Researcher: The target is a LAGLIDADG homing endonuclease domain-containing protein from Bacillaceae: MLKSWEAAYVAGIIDGEGTISFKNIDSKGKRNPVIAITSSDLKMLVFIQSLLSGSLSSKKMMISGQPTYIYTIEIKQKETIREALSQIQQFLRADHKKEEVERVLENFSSDSNRNILRPKQPASNMFLMEKAY

The starting nanobody, numbered sequentially rather than by an antibody scheme, is: EVQLVESGGGLVQAGGSLRLSCVASGITIDNRAMAWYRQPPGNERDWVATIFLGQTFYADSVKGRFTVSRDNAKNTLYLQMNSLEPEDTATYYCWDNKNNIWGQGTLVTVSS

Predicted starting complex, target first:
């Protein structure tokens, strides 16, 4: 569960530098969202990882013959993405990002209702956070 | 195959020190992101410290008191905890970024 100031920070990063792509294909062939943030600022990405877990990686790029290191964090777990986007949604400032996040969240709700033998009860974010980590 | 085993937890009085160890097998820890997390009783798991590419990063609550390090020859990650406070009471977990593998945890209890 993100504190309010943590959610606002993550929302700011997502507004400016975050991407959401549907490149994560699950065992049923469905494409799922991945949140990615790429930056040369490793300290910032480690902080994002501390809040959302996510996978950190690095890439060496040659720019004008000089090595430059670029880092990426990817958040791929569905419940982590759903929970993070739900918490940051109210703090987003860019209209196109708000609409994108709303669509992603609606897609999760549709998925969670399909072919479910045991519908999920309305659970507090506290309960989900305790189970996730 | 990949396994992380924490040790070094125990009961300590406020102001005391402990050093936690995390022995890795099935992976080599020297170039990967490794982290310490902690879970206080009845609370969520909180990030403590990360080591990646020779750099170290700390949660504000532990900065200046805790030090993460590694010994590549022993394939072991360490957390040196000084000036312990009751709020540091938690189960401490070692985490491997690449495989998303957690250890079993080691309990640290800090009494007032």
């Amino acid at each position: 569960m993100l504190k309010s100031w943590e959610a606002a920070y993550v929302a700011g990063i997502i507004d400016g530098e975050g991407t959401i792509s549907f490149k994560n294909i699950d065992s049923k062939g469905k494409r799922n969202p991945v949140i990615a943030i790429t930056s040369s600022d490793l300290k910032m990405l480690v902080f994002i990882q501390s809040l959302l877990s996510g996978s950190l990686s690095s890439k060496k790029m040659m720019i004008s013959g000089q090595p430059t290191y670029i880092y990426t964090i990817e958040i791929k777990q569905k419940e982590t993405i759903r929970e993070a986007l739900s918490q940051i949604q109210q703090f987003l400032r860019a209209d196109h990002k708000k609409e994108e996040v709303e669509r992603v969240l609606e897609n999760f709700s549709s998925d969670s209702n399909r072919n479910i033998l045991r519908p999920k009860q309305p659970a507090s974010n506290m309960f989900l956070m305790e189970k996730a980590y | 195959e990949v396994q992380l085993v924490e040790s070094g937890g125990g009961l300590v009085q406020a102001g005391g020190s402990l050093r936690l160890s995390c022995v890795a097998s099935g992976i080599t820890i020297d170039n990967r992101a490794m982290a310490w997390y902690r879970q206080p009783p009845g609370n969520e798991r909180d990030w403590v410290a990360t080591i990646f590419l020779g750099q170290t990063f700390y949660a504000d609550s532990v900065k200046g008191r805790f030090t993460v390090s590694r010994d590549n020859a022993k394939n072991t990650l360490y957390l040196q905890m000084n000036s312990l406070e009751p709020e540091d009471t938690a189960t401490y977990y070692c985490w491997d970024n690449k495989n998303n593998i957690w250890g079993q945890g080691t309990l640290v209890t800090v009494s007032s």

Where is the site?

Modeller: It spans helical Leu42, Lys43, Val46, Gln49 and Ser50, loop residue Gly54, and strand residues Ser55 to Ser58, Tyr69 and Tyr71. All structures and outcomes here are computed, not measured.

Researcher: What do Leu53Phe + Phe57Trp in CDR2 + Asn100Glu in CDR3 do?

Modeller: The starting binder has no reliable placement, so their original contacts are unknown. The variant is a poorer predicted binder. It too lacks a placement, leaving no contacts to explain why.

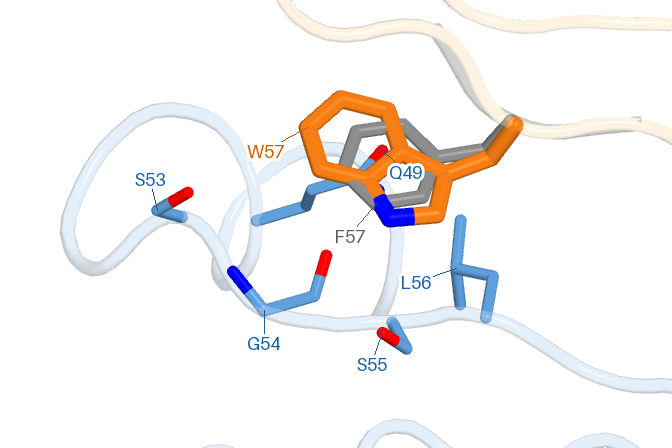
Phe57Trp with target Gln49, Ser55 and Leu56; close-ups show old side chains gray, new ones orange and target residues blue. Throughout, dashed lines are the polar contacts of just the one model drawn; only those that persist from model to model count as bonds in the text.

Researcher: And Leu53Met alone, from the same start?

Modeller: It is predicted to improve binding and becomes the running best. The binder now settles, with Met53 against target Ser58 and Tyr69. A flexible chain may fit that strand surface more easily here.

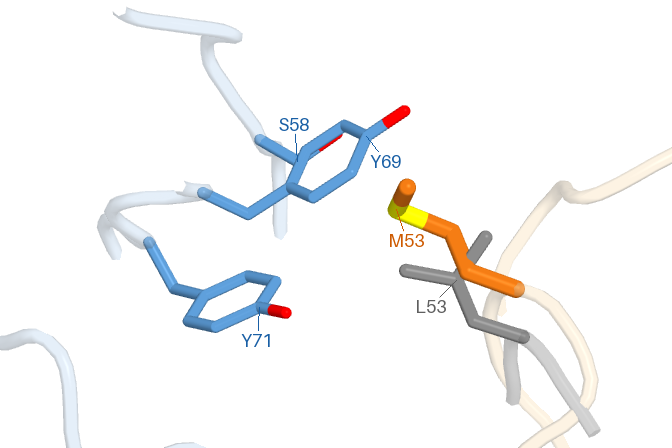
Leu53Met with target Ser58, Tyr69 and Tyr71.

Researcher: Phe52Ala + Met53Tyr + Asn97Trp?

Modeller: CDR2's Phe52 rests on target Leu42, Leu56 and Ser57, and Met53 on Ser58 and Tyr69. CDR3's Asn97 lies against target Ser55 and Leu56, hydrogen-bonding to Gln49 and the Leu56 backbone. The variant is far less likely to bind, by the model. No dependable pose remains, and any of the swaps could be responsible.

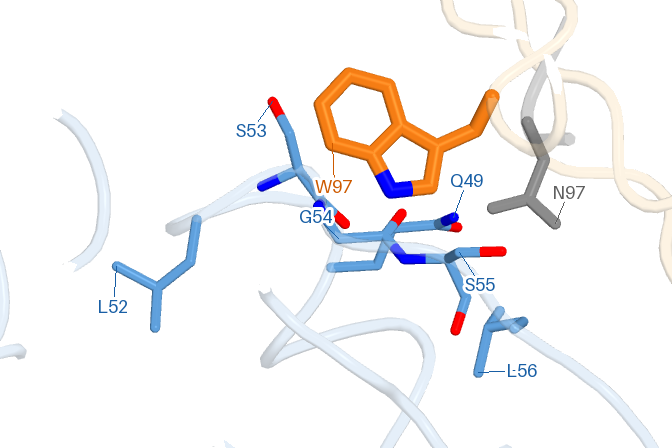
Asn97Trp with target Gln49, Ser55 and Leu56.

Researcher: What about Asn99Asp, at a CDR3 position with no steady contact?

Modeller: Predicted binding is essentially unchanged, so the running best stays. Asp99 makes no lasting contact either. Binder Lys63 no longer sits near the like charge of target Lys43, without evident benefit.

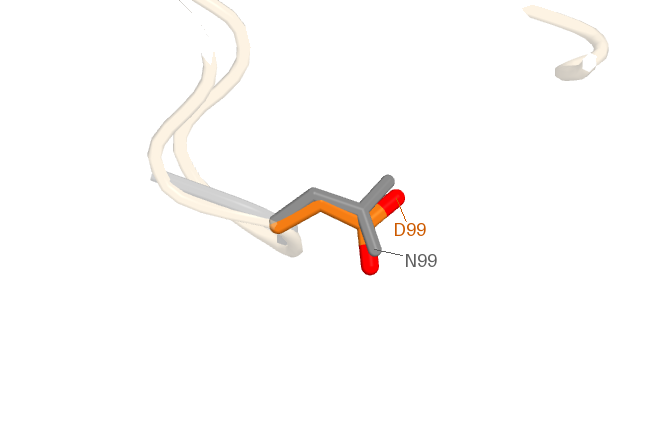
Asn99Asp, with no target residue near enough to draw.

Researcher: Asp30Ser + Ala33Phe, in CDR1?

Modeller: Asp30 has no stable contact, while Ala33 touches target Leu56. The pair gives a better predicted binder and is kept. Ser30 stays free, but Phe33 reaches target Leu42, Leu56, Ser57 and Tyr71, plausibly filling a hydrophobic patch between helix and strands. The binder shifts, and its Phe52 trades target Leu56 and Ser57 for Ser58 and Tyr71.

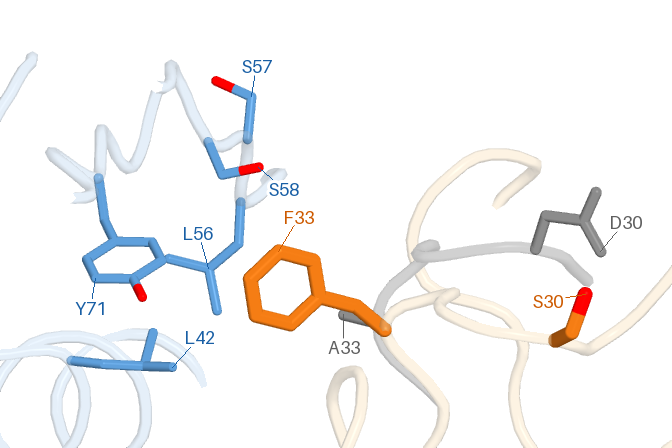
Asp30Ser + Ala33Phe with target Leu42, Leu56, Ser57 and Tyr71.

Researcher: What if Phe33Val replaces the ring on that patch?

Modeller: The variant is expected to be a weaker binder. Val33 touches only target Leu56, which binder Asn97 stops nestling against as the pose moves. Valine is hydrophobic but probably too short.

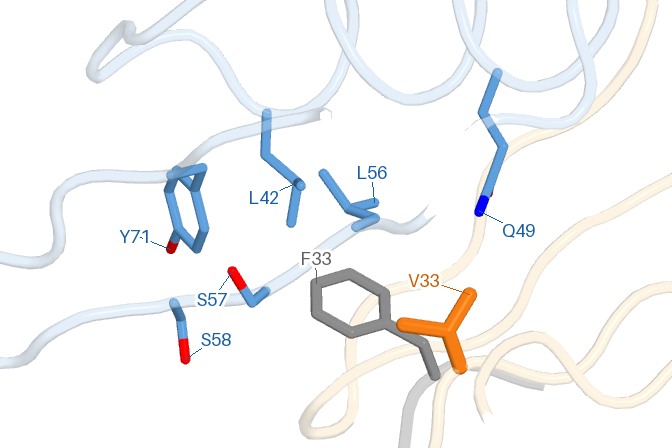
Phe33Val with target Leu42, Leu56 and Tyr71.

Researcher: Phe52Gln + Trp95Leu + Asn97Ile?

Modeller: Phe52 lies on target Leu42, Ser58 and Tyr71, CDR3's Trp95 covers Gln49, and Asn97 bonds to Gln49 and Leu56. Together the swaps are predicted to impair binding severely. The pose becomes uncertain. Two aromatic rings and a hydrogen-bonding amide go at once, so their effects cannot be separated.

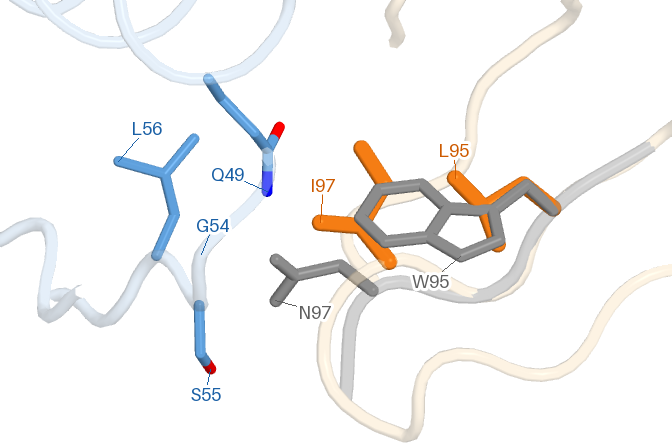
Trp95Leu + Asn97Ile with target Gln49, Ser55 and Leu56.

Researcher: And Phe33Ala, removing the ring from the target's Leu42 and Leu56 patch while keeping Ser30?

Modeller: That makes a poorer predicted binder. Ala33 holds no steady contact, and binder Phe52 slides back to target Leu56 and Ser57. This isolates the contribution of Phe33, probably the surface it buries.

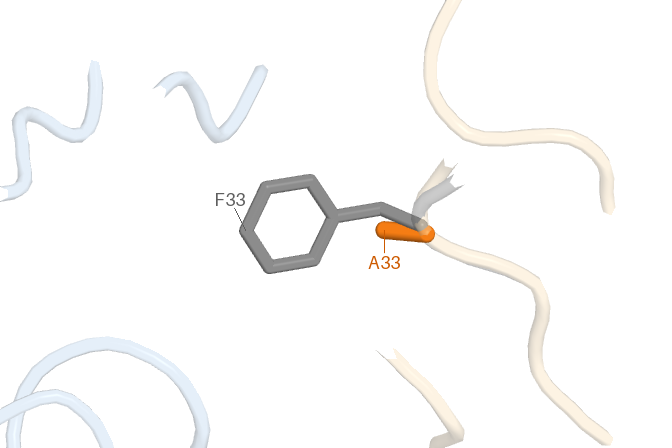
Phe33Ala, with no target residue near enough to draw.

Researcher: Thr50Trp + Phe52Glu + Asn97Val?

Modeller: CDR2's Thr50 meets target Val46, Phe52 meets Leu42, Ser58 and Tyr71, and Asn97 bonds to Gln49 and Leu56. By the model, this variant is much less likely to bind. It finds no convincing placement. Crowding, a buried charge or lost hydrogen bonds could each contribute.

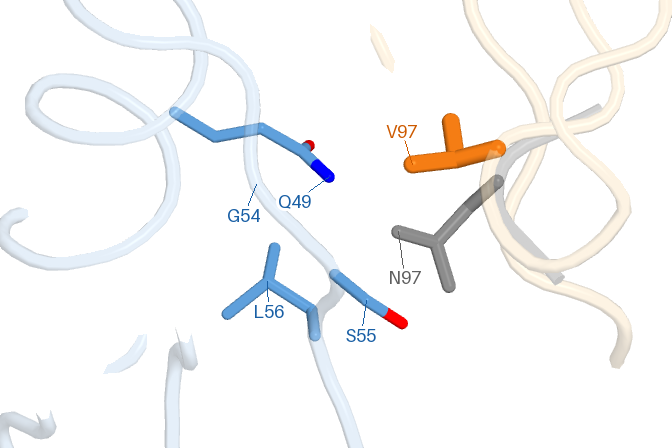
Asn97Val with target Gln49, Ser55 and Leu56.

Researcher: Phe57Val, where the ring lies along the target helix at Leu42, Lys43 and Val46?

Modeller: This is expected to be a stronger binder and becomes the running best. Val57 keeps target Lys43 and Val46. As the pose adjusts, binder Gln55 takes up target Leu42 and binder Phe52 leaves it. A smaller side chain may seat better against the helix.

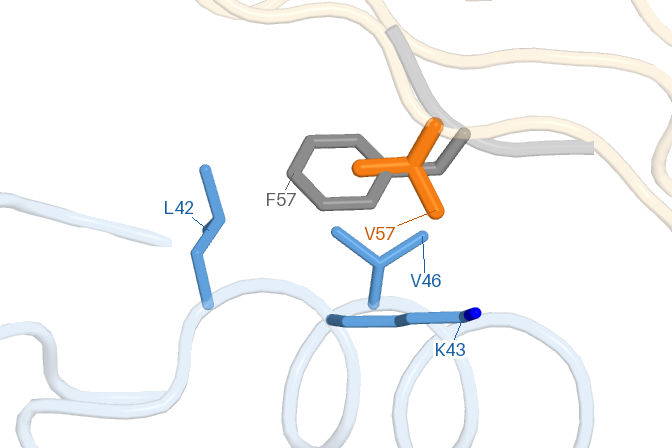
Phe57Val with target Leu42, Lys43 and Val46.

Researcher: Phe33Tyr + Gln55Gly + Asn100Gln?

Modeller: Phe33 covers target Leu42, Leu56 to Ser58 and Tyr71. CDR2's Gln55 touches target Leu42 and hydrogen-bonds to Tyr71, while Asn100 has no regular partner. The result is a far poorer predicted binder. Its placement is unresolved, perhaps because the added hydroxyl fits badly or glycine gives up the bond.

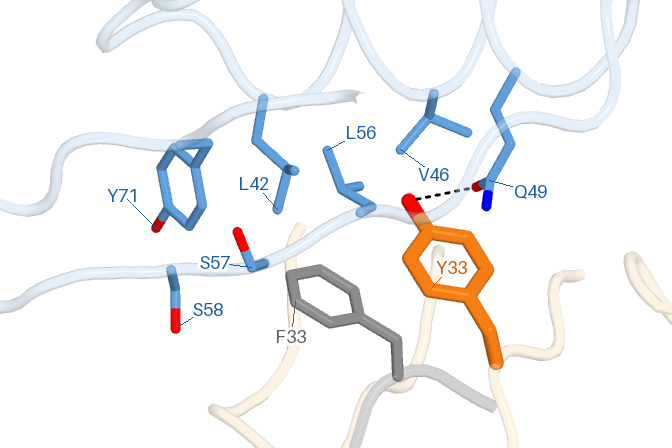
Phe33Tyr with target Leu42, Leu56 and Tyr71.

Researcher: Phe52Asn + Met53Ile + Asn100Leu?

Modeller: Phe52 sits on target Ser58 and Tyr71, Met53 on Tyr69, and Asn100 is free. The combination is predicted to impair binding. In a shifted pose, Ile53 keeps target Tyr69, but Asn52 only grazes Leu42 and Tyr71, and Leu100 brushes Ser53, Gly54 and Gln77. The missing ring is a likely cause, though not isolated.

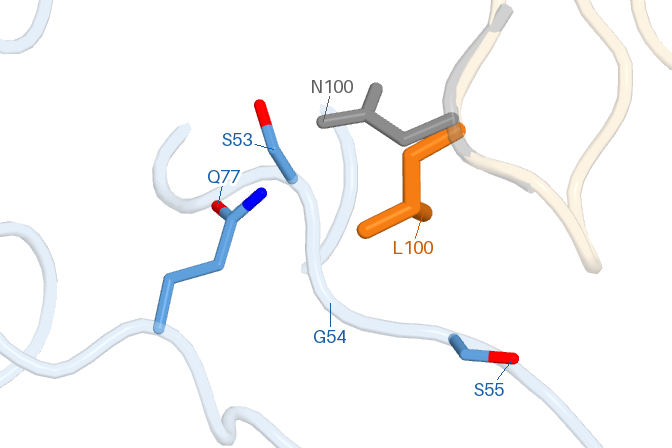
Asn100Leu with target Ser53, Gly54 and Gln77.

Researcher: Asn97His + Asn100Leu?

Modeller: Of the two, only Asn97 engages the target, at Gln49 and Leu56. The variant is expected to be a much weaker binder. No reliable pose survives. Histidine can hydrogen-bond, but may not match asparagine's geometry, and Leu100 could also contribute.

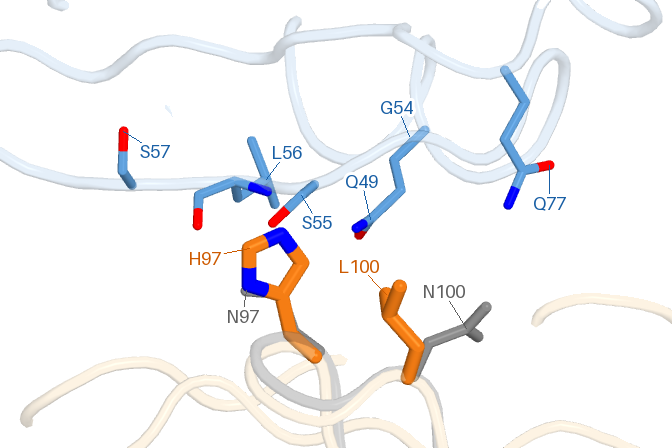
Asn97His + Asn100Leu with target Gln49, Leu56 and Gln77.

Researcher: Met53Leu + Gly54Asp in CDR2 + Lys98Ser in CDR3?

Modeller: Met53 touches target Tyr69, and the other two have no lasting contacts. The variant is more likely to bind, by the model, and all three swaps carry forward. Leu53 keeps target Tyr69, which binder Phe52 also reaches after a shift. Asp54 and Ser98 stay unengaged, so the contacts credit no single swap. Methionine is evidently dispensable in this setting.

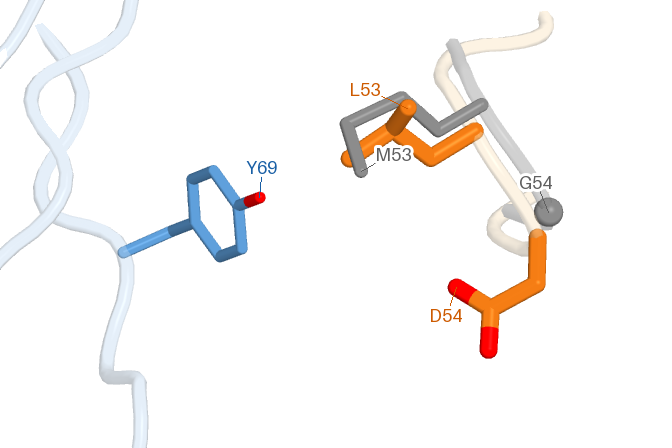
Met53Leu + Gly54Asp with target Tyr69.

Researcher: Phe52Met, where the ring now spans target Ser58, Tyr69 and Tyr71?

Modeller: It is predicted to impair binding sharply. Met52 merely skims target Ser58, and neighbouring contacts rearrange. A new salt bridge from binder Asp60 to target Lys43 does not compensate. The tyrosines seem to need a flat ring, beyond simple hydrophobicity.

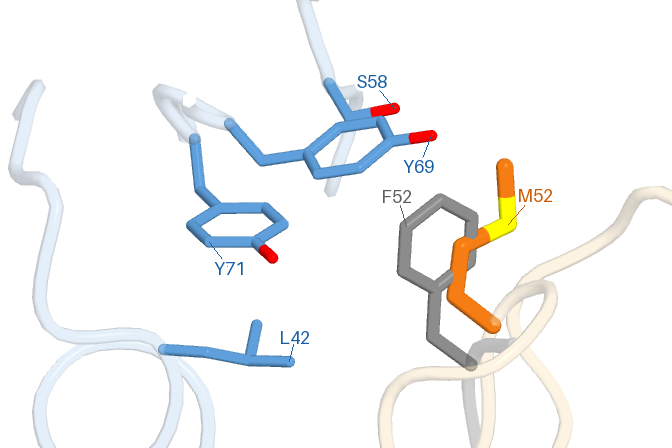
Phe52Met with target Ser58, Tyr69 and Tyr71.

Researcher: And Phe52Trp, against those same three residues?

Modeller: It is a much poorer predicted binder. The model cannot place it with confidence, suggesting that the larger ring system does not fit.

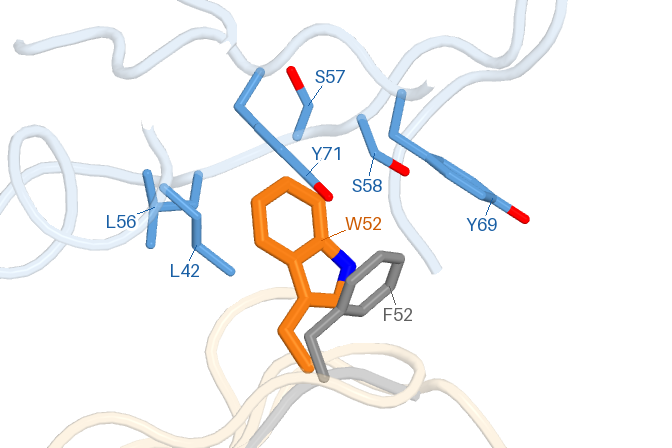
Phe52Trp with target Ser58, Tyr69 and Tyr71.

Researcher: Asn97Arg, at the hydrogen bonds to target Gln49 and the Leu56 backbone?

Modeller: By the model, it is far less likely to bind. This swap alone leaves the pose undefined. Arginine is probably too long for a spot that suits a short, neutral amide.

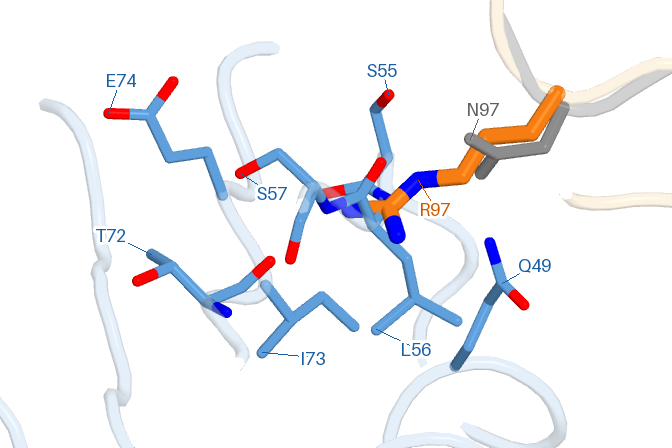
Asn97Arg with target Gln49, Ser55 and Leu56.

Researcher: Which design is best overall?

Modeller: It carries Asp30Ser + Ala33Phe + Gly54Asp + Phe57Val + Lys98Ser, with Leu53 restored. It is a far better predicted binder than the start, with a confidently modelled interface: EVQLVESGGGLVQAGGSLRLSCVASGITISNRFMAWYRQPPGNERDWVATIFLDQTVYADSVKGRFTVSRDNAKNTLYLQMNSLEPEDTATYYCWDNSNNIWGQGTLVTVSS

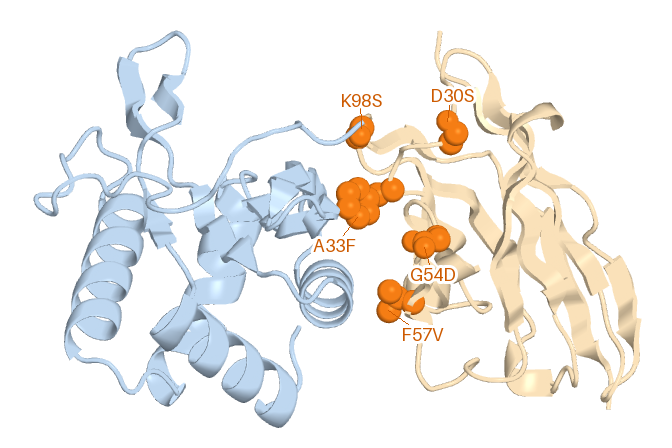
The final complex, with the target pale blue, the binder pale orange and side chains that differ from the start as orange spheres.

Researcher: What does this target want from a binder?

Modeller: The predictions favor two phenylalanines: Phe33 on the patch around target Leu42, Leu56 and Tyr71, and Phe52 on target Ser58, Tyr69 and Tyr71. They also favor Asn97, bonding to target Gln49 and the Leu56 backbone. Compact Val57 suits the target helix, and leucine or methionine at binder position 53 can cover target Tyr69.

Around these, framework Trp47 meets target Val46 and Ser50, Thr50 meets Val46, Trp95 covers Gln49, and Gln55 bonds to Tyr71, though none is tested alone.

The predictions argue against small side chains at binder position 33, methionine or tryptophan at 52, and arginine at 97. Every variant that replaces Phe52 or Asn97 is a poorer predicted binder, although most of those carry other swaps too.